The surface that the binder covers on the target, Immunity protein 40 from Atopobium, is a patch of strands bordered by loops and a short stretch of helix. Much of it is greasy, with acidic residues around the edge. The binder is a nanobody that meets this patch with its three variable loops, CDR1, CDR2 and CDR3. Everything here, structures and binding effects alike, is computed; nothing has been measured.

Target sequence: MENLKQETLEIMSKYGKGIDDIAFVCGDDYIIPTELFWKRADTEYEPSFGIVDVATDLKVVFCDGSWLERHNYDCSEWWEYKKTPSENDMVLERDVPSLFGWDDTLNEIRQGL
Starting binder sequence: QVQLQESGGGLVQAGGSLRLSCAASGNRDVIIRNGWYRQAPGKEREFVASIYINGRINYADSVKGRFTISRDNAKNTVYLQMNSLKPEDTAVYYCAVLAVRLGPPIELYDYWGQGTQVTVSS

Predicted complex (target, then binder):
């Protein structure tokens, strides 16, 4: 059993987000009031039951344009933090020997020699 | 796509006031941040002020207490009230927005205005 509000606060803390960093909460088609989200999220649910319980399109969008979205795999569901890559965040260009590495990141592939 | 129209720049004497406006138009994108930036000749562009969809406001230290950002949601317009202007405030002022397109996937867009000149004479 997990509490969705606590789960949300935990991942927000991991990525340096406070309540004041939330821009809005939404689904794929519309925004919901942020205070409504906090009220409804203060509920116990089973994230490992094998049936996805939290609304699959639920997102929390932050003021810097990053966001949380729901992911699921192998009978579990959770938040993932997402941020669109930006050229301004990257200072280096690298060549890589391959794009394929079996669970590797690009950096792990580049360094695997 | 969001389109930005700036207005309100001009020449003013030191100690004077100007109000800049940035009207946004376009479809389907949620504007999460409106901002003002400025660039003097030969200098890097610098942040001036921002207002977020959730009401959070930030100012650069150099303008705190003199400049006020505000938003009229009905007109989709952001204002920068500039008081107690100094010659060092002379610059081209740009409005910018960070916008989010909902859906799968979420997409972010930065939009910039063309700039409006502010000149403060001593």
């Amino acid at each position: 059993m997990e509490n969705l509000k606590q789960e949300t606060l935990e991942i927000m803390s991991k990525y340096g987000k406070g309540i004041d960093d939330i821009a809005f909460v939404c689904g794929d088609d519309y925004i919901i009031p942020t205070e409504l989200f906090w009220k409804r999220a203060d509920t116990e649910y089973e994230p490992s039951f094998g049936i996805v319980d939290v609304a699959t399109d639920l997102k929390v969008v932050f003021c810097d344009g990053s966001w949380l979205e729901r992911h699921n795999y192998d009978c579990s569901e959770w938040w993932e933090y997402k941020k669109t890559p930006s050229e301004n965040d990257m200072v280096l260009e690298r060549d890589v020997p391959s794009l394929f590495g079996w669970d590797d990141t690009l950096n792990e592939i580049r360094q695997g020699l | 796509q969001v389109q930005l129209q700036e207005s309100g720049g001009g020449l003013v004497q030191a100690g004077g006031s100007l109000r800049l406006s940035c009207a946004a138009s376009g479809n389907r994108d949620v504007i999460i941040r409106n901002g003002w930036y400025r660039q003097a000749p030969g200098k890097e562009r610098e942040f001036v002020a921002s207002i977020y969809i959730n009401g959070r406001i930030n100012y650069a230290d150099s303008v705190k207490g003199r400049f006020t950002i505000s938003r009229d949601n009905a007109k989709n317009t952001v204002y920068l009230q500039m008081n107690s202007l100094k010659p060092e405030d002379t610059a081209v002022y740009y409005c910018a927005v960070l916008a989010v397109r909902l859906g799968p996937p979420i997409e972010l867009y930065d939009y910039w205005g063309q700039g409006t000149q502010v000149t403060v004479s001593s």

Numbering runs sequentially along each chain as shown. On the target, A23, F24, C26, K59, G65 and W67 lie in strands, I31, D28 and C63 in loops, and D20 and D21 in a helix. In the starting model, the binder's V30 and I32 (CDR1) rest on the greasy part of this surface, as do Y52 and I53 (CDR2). N54 and R56 (CDR2) reach the acidic edge at D20 and D21, where R56 forms a salt bridge with D21. V100, L102, P104, I106 and L108 (CDR3) cover the rest.

Each step changes the working design, meaning the best one so far by prediction. A variant replaces it only if it is predicted to bind better.

## Step 1: I32→Y

The replacement is I32→Y in CDR1. The isoleucine sits against the target's A23, F24 and C63. After I32→Y, the predicted affinity for the target is lower, so the working design stays as it was. The model does not settle on a position for Y32. Tyrosine is the bulkier residue, and may be harder to accommodate here.

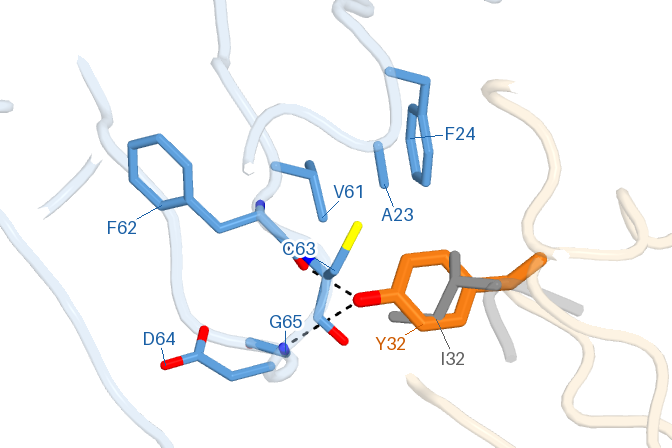
Close-up of I32→Y near the target's A23, F24 and C63, with the old side chain in gray, the new one in orange and the target's residues in blue. These views use one predicted model apiece and draw its polar contacts as dashes; the text counts only contacts that most of the models share.

## Step 2: G103→L

G103, in CDR3, makes only slight contact with the target's D28 and K59. The replacement G103→L gives it a sizeable side chain. If I had to sum up G103→L in a word, going by the prediction, it'd be worse. The change is dropped. L103 has no reliable placement in the model; perhaps there is little room for a side chain at this point.

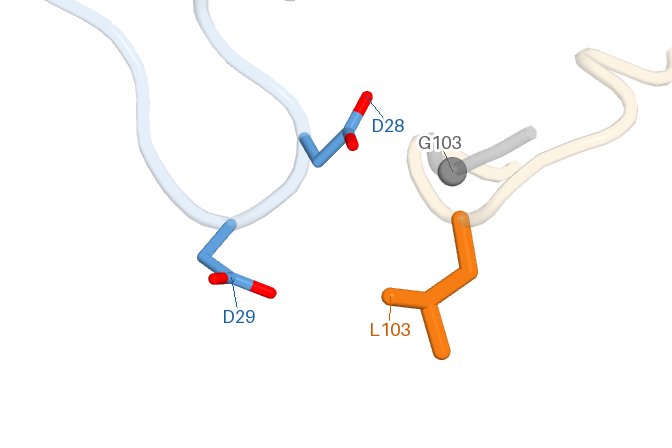
Close-up of G103→L beside the target's D28 and D29.

## Step 3: L108→F

L108, near the end of CDR3, touches the target's G65. The replacement is L108→F, one greasy residue for a larger, aromatic one. Under the L108→F variant, interaction with the target is predicted to be favoured, and F108 joins the working design. The new side chain still meets G65 and now also covers the target's V61 and W67. Its greater greasy surface is the likely reason.

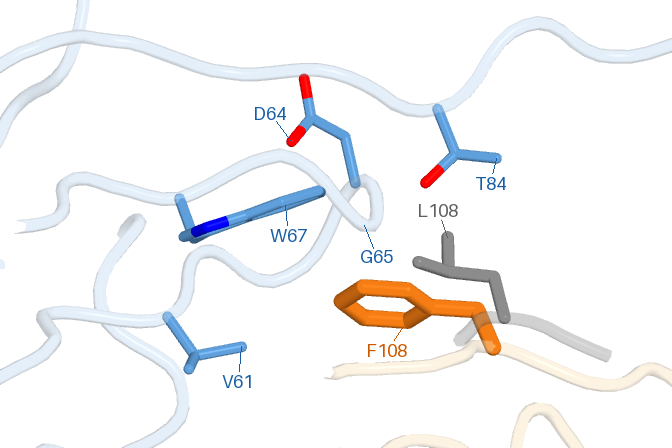
Close-up of L108→F with the target's V61, G65 and W67.

## Step 4: I106→R

I106, in CDR3, lies against the target's K59 and W67. The replacement I106→R puts a positive charge there. I106→R leaves the binder's predicted hold on the target much looser than in the working design, which keeps its isoleucine. No dependable position emerges for R106. Its charge probably sits badly beside K59, which is also positive.

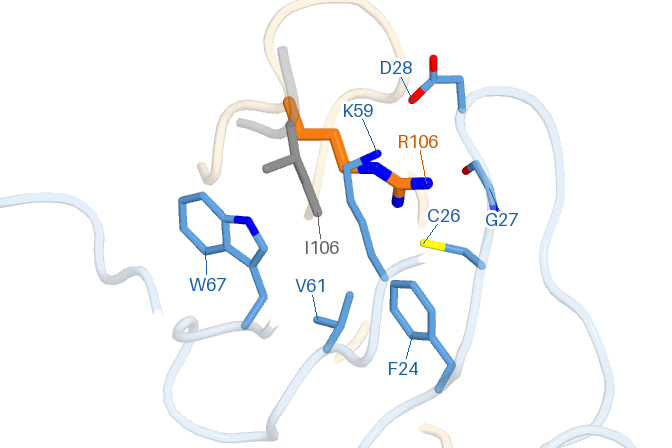
Close-up of I106→R, laid onto the earlier design's pose, near the target's K59, V61 and W67.

## Step 5: L98→T

L98, at the start of CDR3, only brushes the target's C63. The replacement L98→T makes the side chain smaller and more polar. According to the prediction, the L98→T variant binds the target about as well as the working design, so it is not adopted. T98 has no lasting contact with the target. The original contact is so slight that losing it probably costs little.

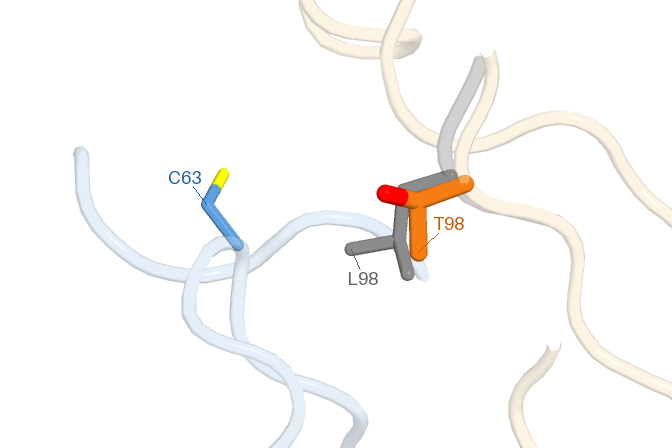
Close-up of L98→T and the target's C63.

## Step 6: I32→L

This step returns to CDR1. In the current model, I32 rests on the target's A23 and F24. The replacement I32→L keeps a greasy side chain of the same size but a different shape. After I32→L, the predicted affinity for the target is higher, and L32 enters the working design. L32 keeps both neighbours and also touches the target's C63. The different branching of leucine may let it cover this greasy spot more fully.

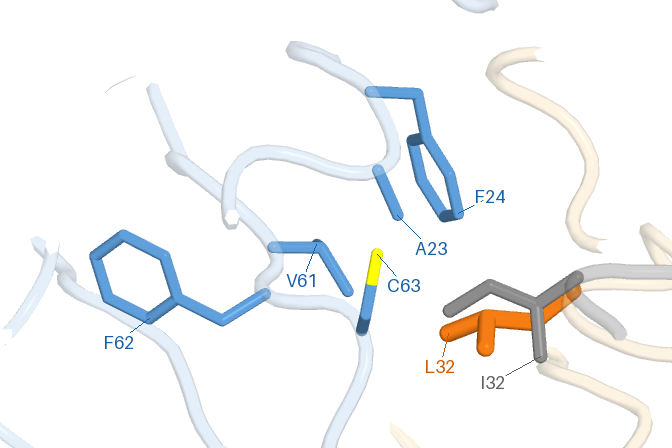
Close-up of I32→L with the target's A23, F24 and C63.

## Step 7: I106→L

The replacement is I106→L, again swapping one greasy residue for another of equal size. I106 covers the target's K59 and W67. If I had to sum up the predicted effect of I106→L in a word, it'd be worse, and isoleucine stays. Yet L106 touches the same two residues. Elsewhere, the binder's G103 gains a backbone-to-backbone hydrogen bond with the target's D28, while L102 loses its contact with D28. These contacts don't clearly explain the drop.

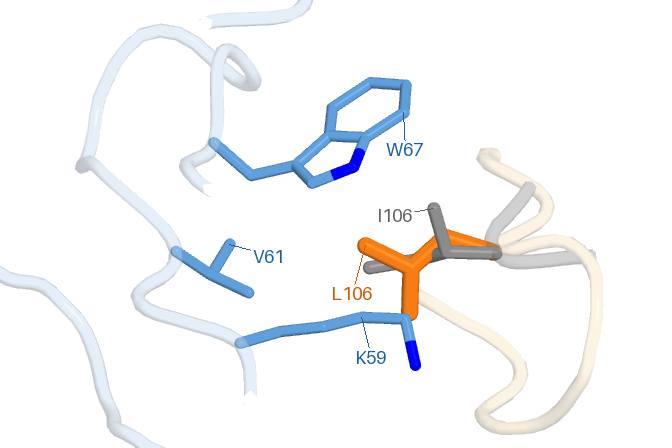
Close-up of I106→L with the target's K59, V61 and W67.

## Step 8: L102→D

L102 sits mid-CDR3 against the target's F24, C26, D28 and Y30. The replacement L102→D exchanges a greasy side chain for a negatively charged one. Under the L102→D variant, interaction with the target is predicted to be strongly disfavoured, and the change is discarded. The model cannot place D102 with confidence. A negative charge is likely a poor match for both greasy F24 and acidic D28.

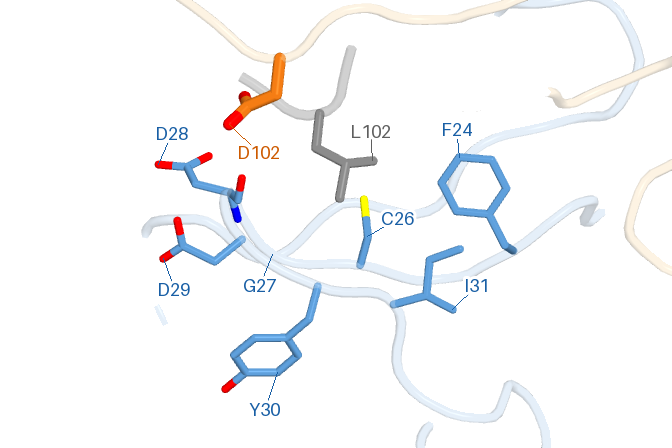
Close-up of L102→D, laid onto the earlier design's pose, near the target's F24, C26, D28 and Y30.

## Step 9: R28→G + L32→Y + R33→E + I106→L

Four replacements come together: R28→G, L32→Y and R33→E in CDR1, and I106→L in CDR3. R28 and R33 have no steady contact with the target. L32 touches its A23, F24 and C63, and I106 its K59 and W67. The set leaves the binder's predicted hold on the target looser than in the working design, which is unchanged.

Y32 keeps the contacts of L32, and its side chain adds hydrogen bonds to the target's backbone at F62, C63 and G65. L106 keeps its neighbours too, while G28 and E33 stay out of contact. Elsewhere, the binder's V30 loses F24, L102 loses D28 and F108 loses V61. Those losses may outweigh the new bonds, but the contacts don't settle which replacement is responsible.

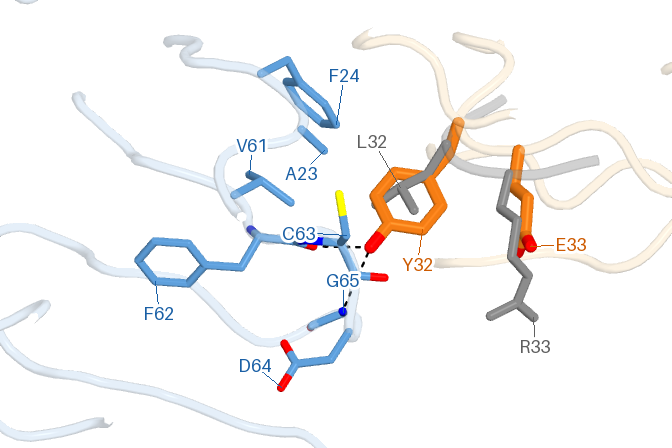
Close-up of L32→Y and R33→E near the target's A23, F24, F62, C63 and G65.

## Step 10: R56→P

R56, in CDR2, forms a salt bridge with the target's D21 and lies against C63. The replacement is R56→P. According to the prediction, the R56→P variant binds the target far worse than the working design, so arginine remains. P56 finds no trustworthy position. Proline has no charge with which to answer D21, which probably accounts for at least part of the loss.

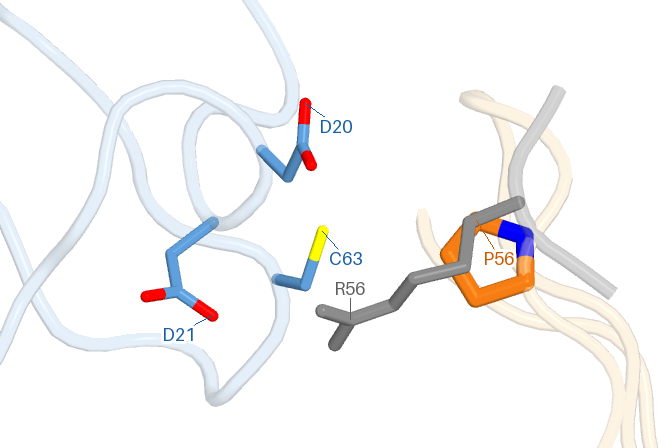
Close-up of R56→P near the target's D20, D21 and C63.

## Step 11: D110→E

D110, late in CDR3, has no steady contact with the target. The replacement D110→E lengthens the side chain and keeps its negative charge. After D110→E, the predicted affinity for the target is about the same, and the working design keeps D110. E110 makes no steady contact either, which fits a position that matters little to the interface.

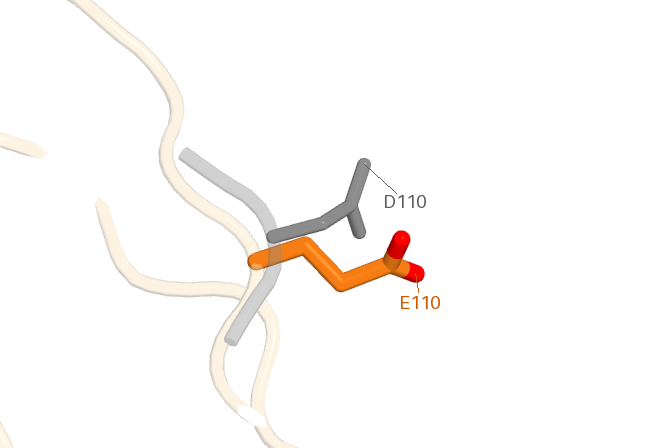
Close-up of D110→E, where no target residue is close enough to be drawn.

## Step 12: N54→F

The side chain of N54, in CDR2, hydrogen-bonds to the target's backbone at D20 and I22, and also touches A23. The replacement N54→F brings in a large aromatic group. If I had to sum up the predicted effect of N54→F in a word, it'd be worse, and by a wide margin. N54 stays. The model offers no firm position for F54. Its side chain cannot form hydrogen bonds like those of asparagine, a likely reason for the loss.

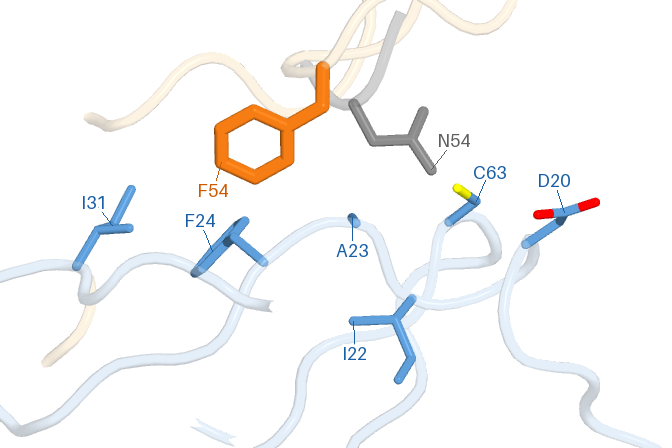
Close-up of N54→F, laid onto the earlier design's pose, near the target's D20, I22 and A23.

## Step 13: R28→G

R28→G is tried here on its own. R28, in CDR1, has no steady contact with the target. Under the R28→G variant, interaction with the target is predicted to be more or less unaffected, and R28 is retained. G28 touches nothing on the target either, so the side chain at this position seems to matter little.

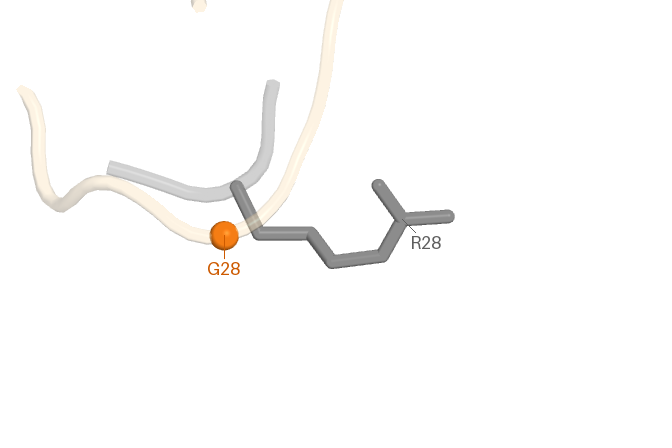
Close-up of R28→G, where no target residue is close enough to be drawn.

## Step 14: N54→V + P104→K + I106→W + F108→L

One replacement falls in CDR2, N54→V, and three in CDR3: P104→K, I106→W and F108→L. N54 bonds to the target's backbone at D20 and I22 and touches A23. P104 meets D28, I106 meets K59 and W67, and F108 covers V61, G65 and W67. Together they leave the binder's predicted hold on the target far looser than in the working design, so none is kept.

None of the four new side chains has a dependable position. Valine cannot replace asparagine's side-chain hydrogen bonds, which may contribute, but the step cannot divide the blame.

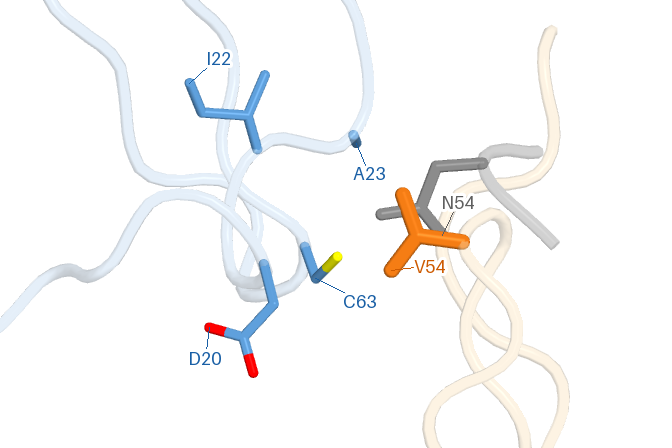
Close-up of N54→V near the target's D20, I22, A23 and C63.

## Step 15: R56→K

R56 pairs with the target's D21 and rests on C63. The replacement R56→K keeps the positive charge on a different side chain. According to the prediction, the R56→K variant binds the target about as well as the working design, which keeps arginine. K56 holds the salt bridge with D21 but gives up the contact with C63. The positive charge is probably what counts most here.

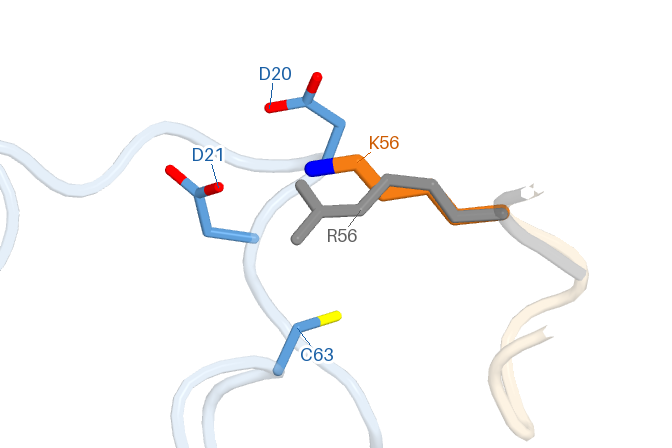
Close-up of R56→K with the target's D20, D21 and C63.

## Step 16: L102→E

L102 still covers the target's F24, C26, D28 and Y30. The replacement L102→E introduces an acid one carbon longer than aspartate. After L102→E, the predicted affinity for the target is far lower, and leucine stays. E102 has no settled place in the model. As with aspartate, a negative charge probably suits neither the greasy neighbours nor D28.

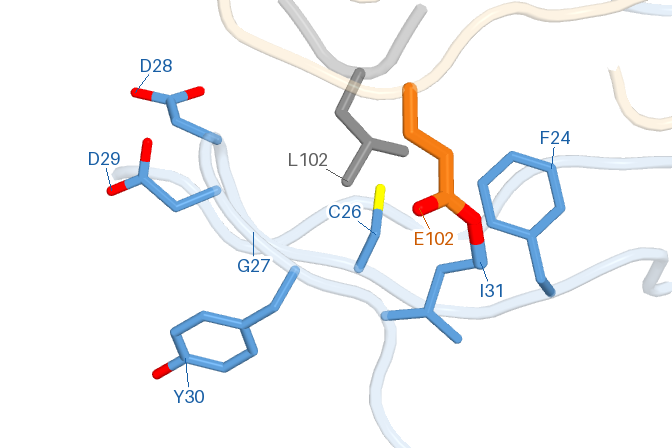
Close-up of L102→E near the target's F24, C26, D28 and Y30.

## Step 17: Y52→F + I53→V + I106→L + F108→L

Two replacements are in CDR2, Y52→F and I53→V, and two in CDR3, I106→L and F108→L. Y52 touches the target's C63, and I53 its A23 and F24. I106 lies on K59 and W67, F108 on V61, G65 and W67. If I had to sum up the predicted effect of the set in a word, it'd be worse, and heavily so. The working design is unchanged.

F52 still meets C63. V53 keeps A23 but exchanges F24 for C63. L106 loses W67, and L108 keeps only G65. Elsewhere, the binder's L32 loses A23 and C63, and N54 loses its bond to I22 while gaining contact with C63. G103 gains a backbone-to-backbone bond with D28. The shrinking greasy contact is a plausible cause, though no single replacement can be blamed.

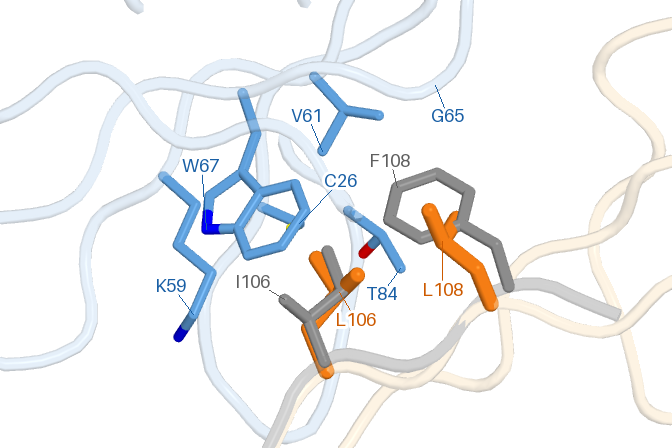
Close-up of I106→L and F108→L near the target's K59, V61, G65 and W67.

## Step 18: N34→T + I53→F + P105→H + I106→L

The replacements are N34→T in CDR1, I53→F in CDR2, and P105→H and I106→L in CDR3. N34 and P105 have no steady contact with the target. I53 sits on its A23 and F24, and I106 on K59 and W67. Under this variant, interaction with the target is predicted to be favoured, and all four replacements enter the working design.

F53 keeps A23 and F24 and adds I31. L106 keeps both its neighbours, while T34 and H105 remain out of contact. The backbone of G103 now bonds to K59 and to the backbone of D28, although L102 loses D28 and F108 loses V61. The larger aromatic surface of F53 may help, but the gain belongs to the set.

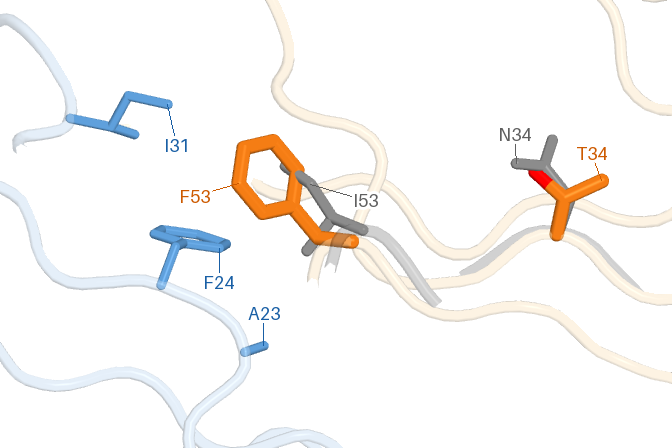
Close-up of I53→F and N34→T near the target's A23, F24 and I31.

## The final design

The step 18 variant is the best of the series, and is predicted to bind far better than the starting design. The model is moderately confident of its interface.

Final binder sequence: QVQLQESGGGLVQAGGSLRLSCAASGNRDVILRTGWYRQAPGKEREFVASIYFNGRINYADSVKGRFTISRDNAKNTVYLQMNSLKPEDTAVYYCAVLAVRLGPHLEFYDYWGQGTQVTVSS

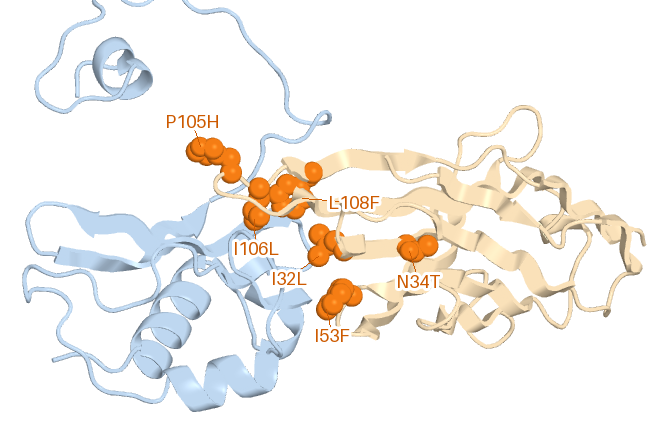
The whole final complex, with the target in pale blue, the binder in pale orange and the side chains that differ from the start as orange spheres.

## What this target wants from a binder

The predictions favour a greasy centre with a few well-placed polar contacts at its edge.

In CDR1, position 32 wants a compact greasy side chain against the target's F24 and C63. Leucine is preferred to isoleucine, while tyrosine does worse alone and appears again in a losing set.

In CDR2, position 54 favours asparagine, whose side chain bonds to the target's backbone at D20 and I22. Phenylalanine is heavily disfavoured there, and valine appears only in a failing set. Position 56 wants a positive charge facing D21: lysine serves about as well as arginine, but proline does not. At position 53, phenylalanine belongs to the best set and valine to a poor one, so a large aromatic group looks promising but is untested alone.

In CDR3, position 102 should stay greasy against F24, C26 and Y30; both acids are strongly disfavoured. Position 103 favours glycine over leucine, and its backbone bonds to the target in the final model. Position 108 favours phenylalanine over leucine, beside G65 and W67. Position 106 needs a greasy residue against K59 and W67, and arginine is a poor choice. Leucine is worse than isoleucine there when tried alone, yet it is part of the best design, so its value seems to depend on its surroundings.

Positions 28, 98 and 110 tolerate the changes tried, with little predicted effect. The things to avoid are a negative charge near D28, a positive one beside K59, and the loss of the polar contacts with D20, I22 and D21.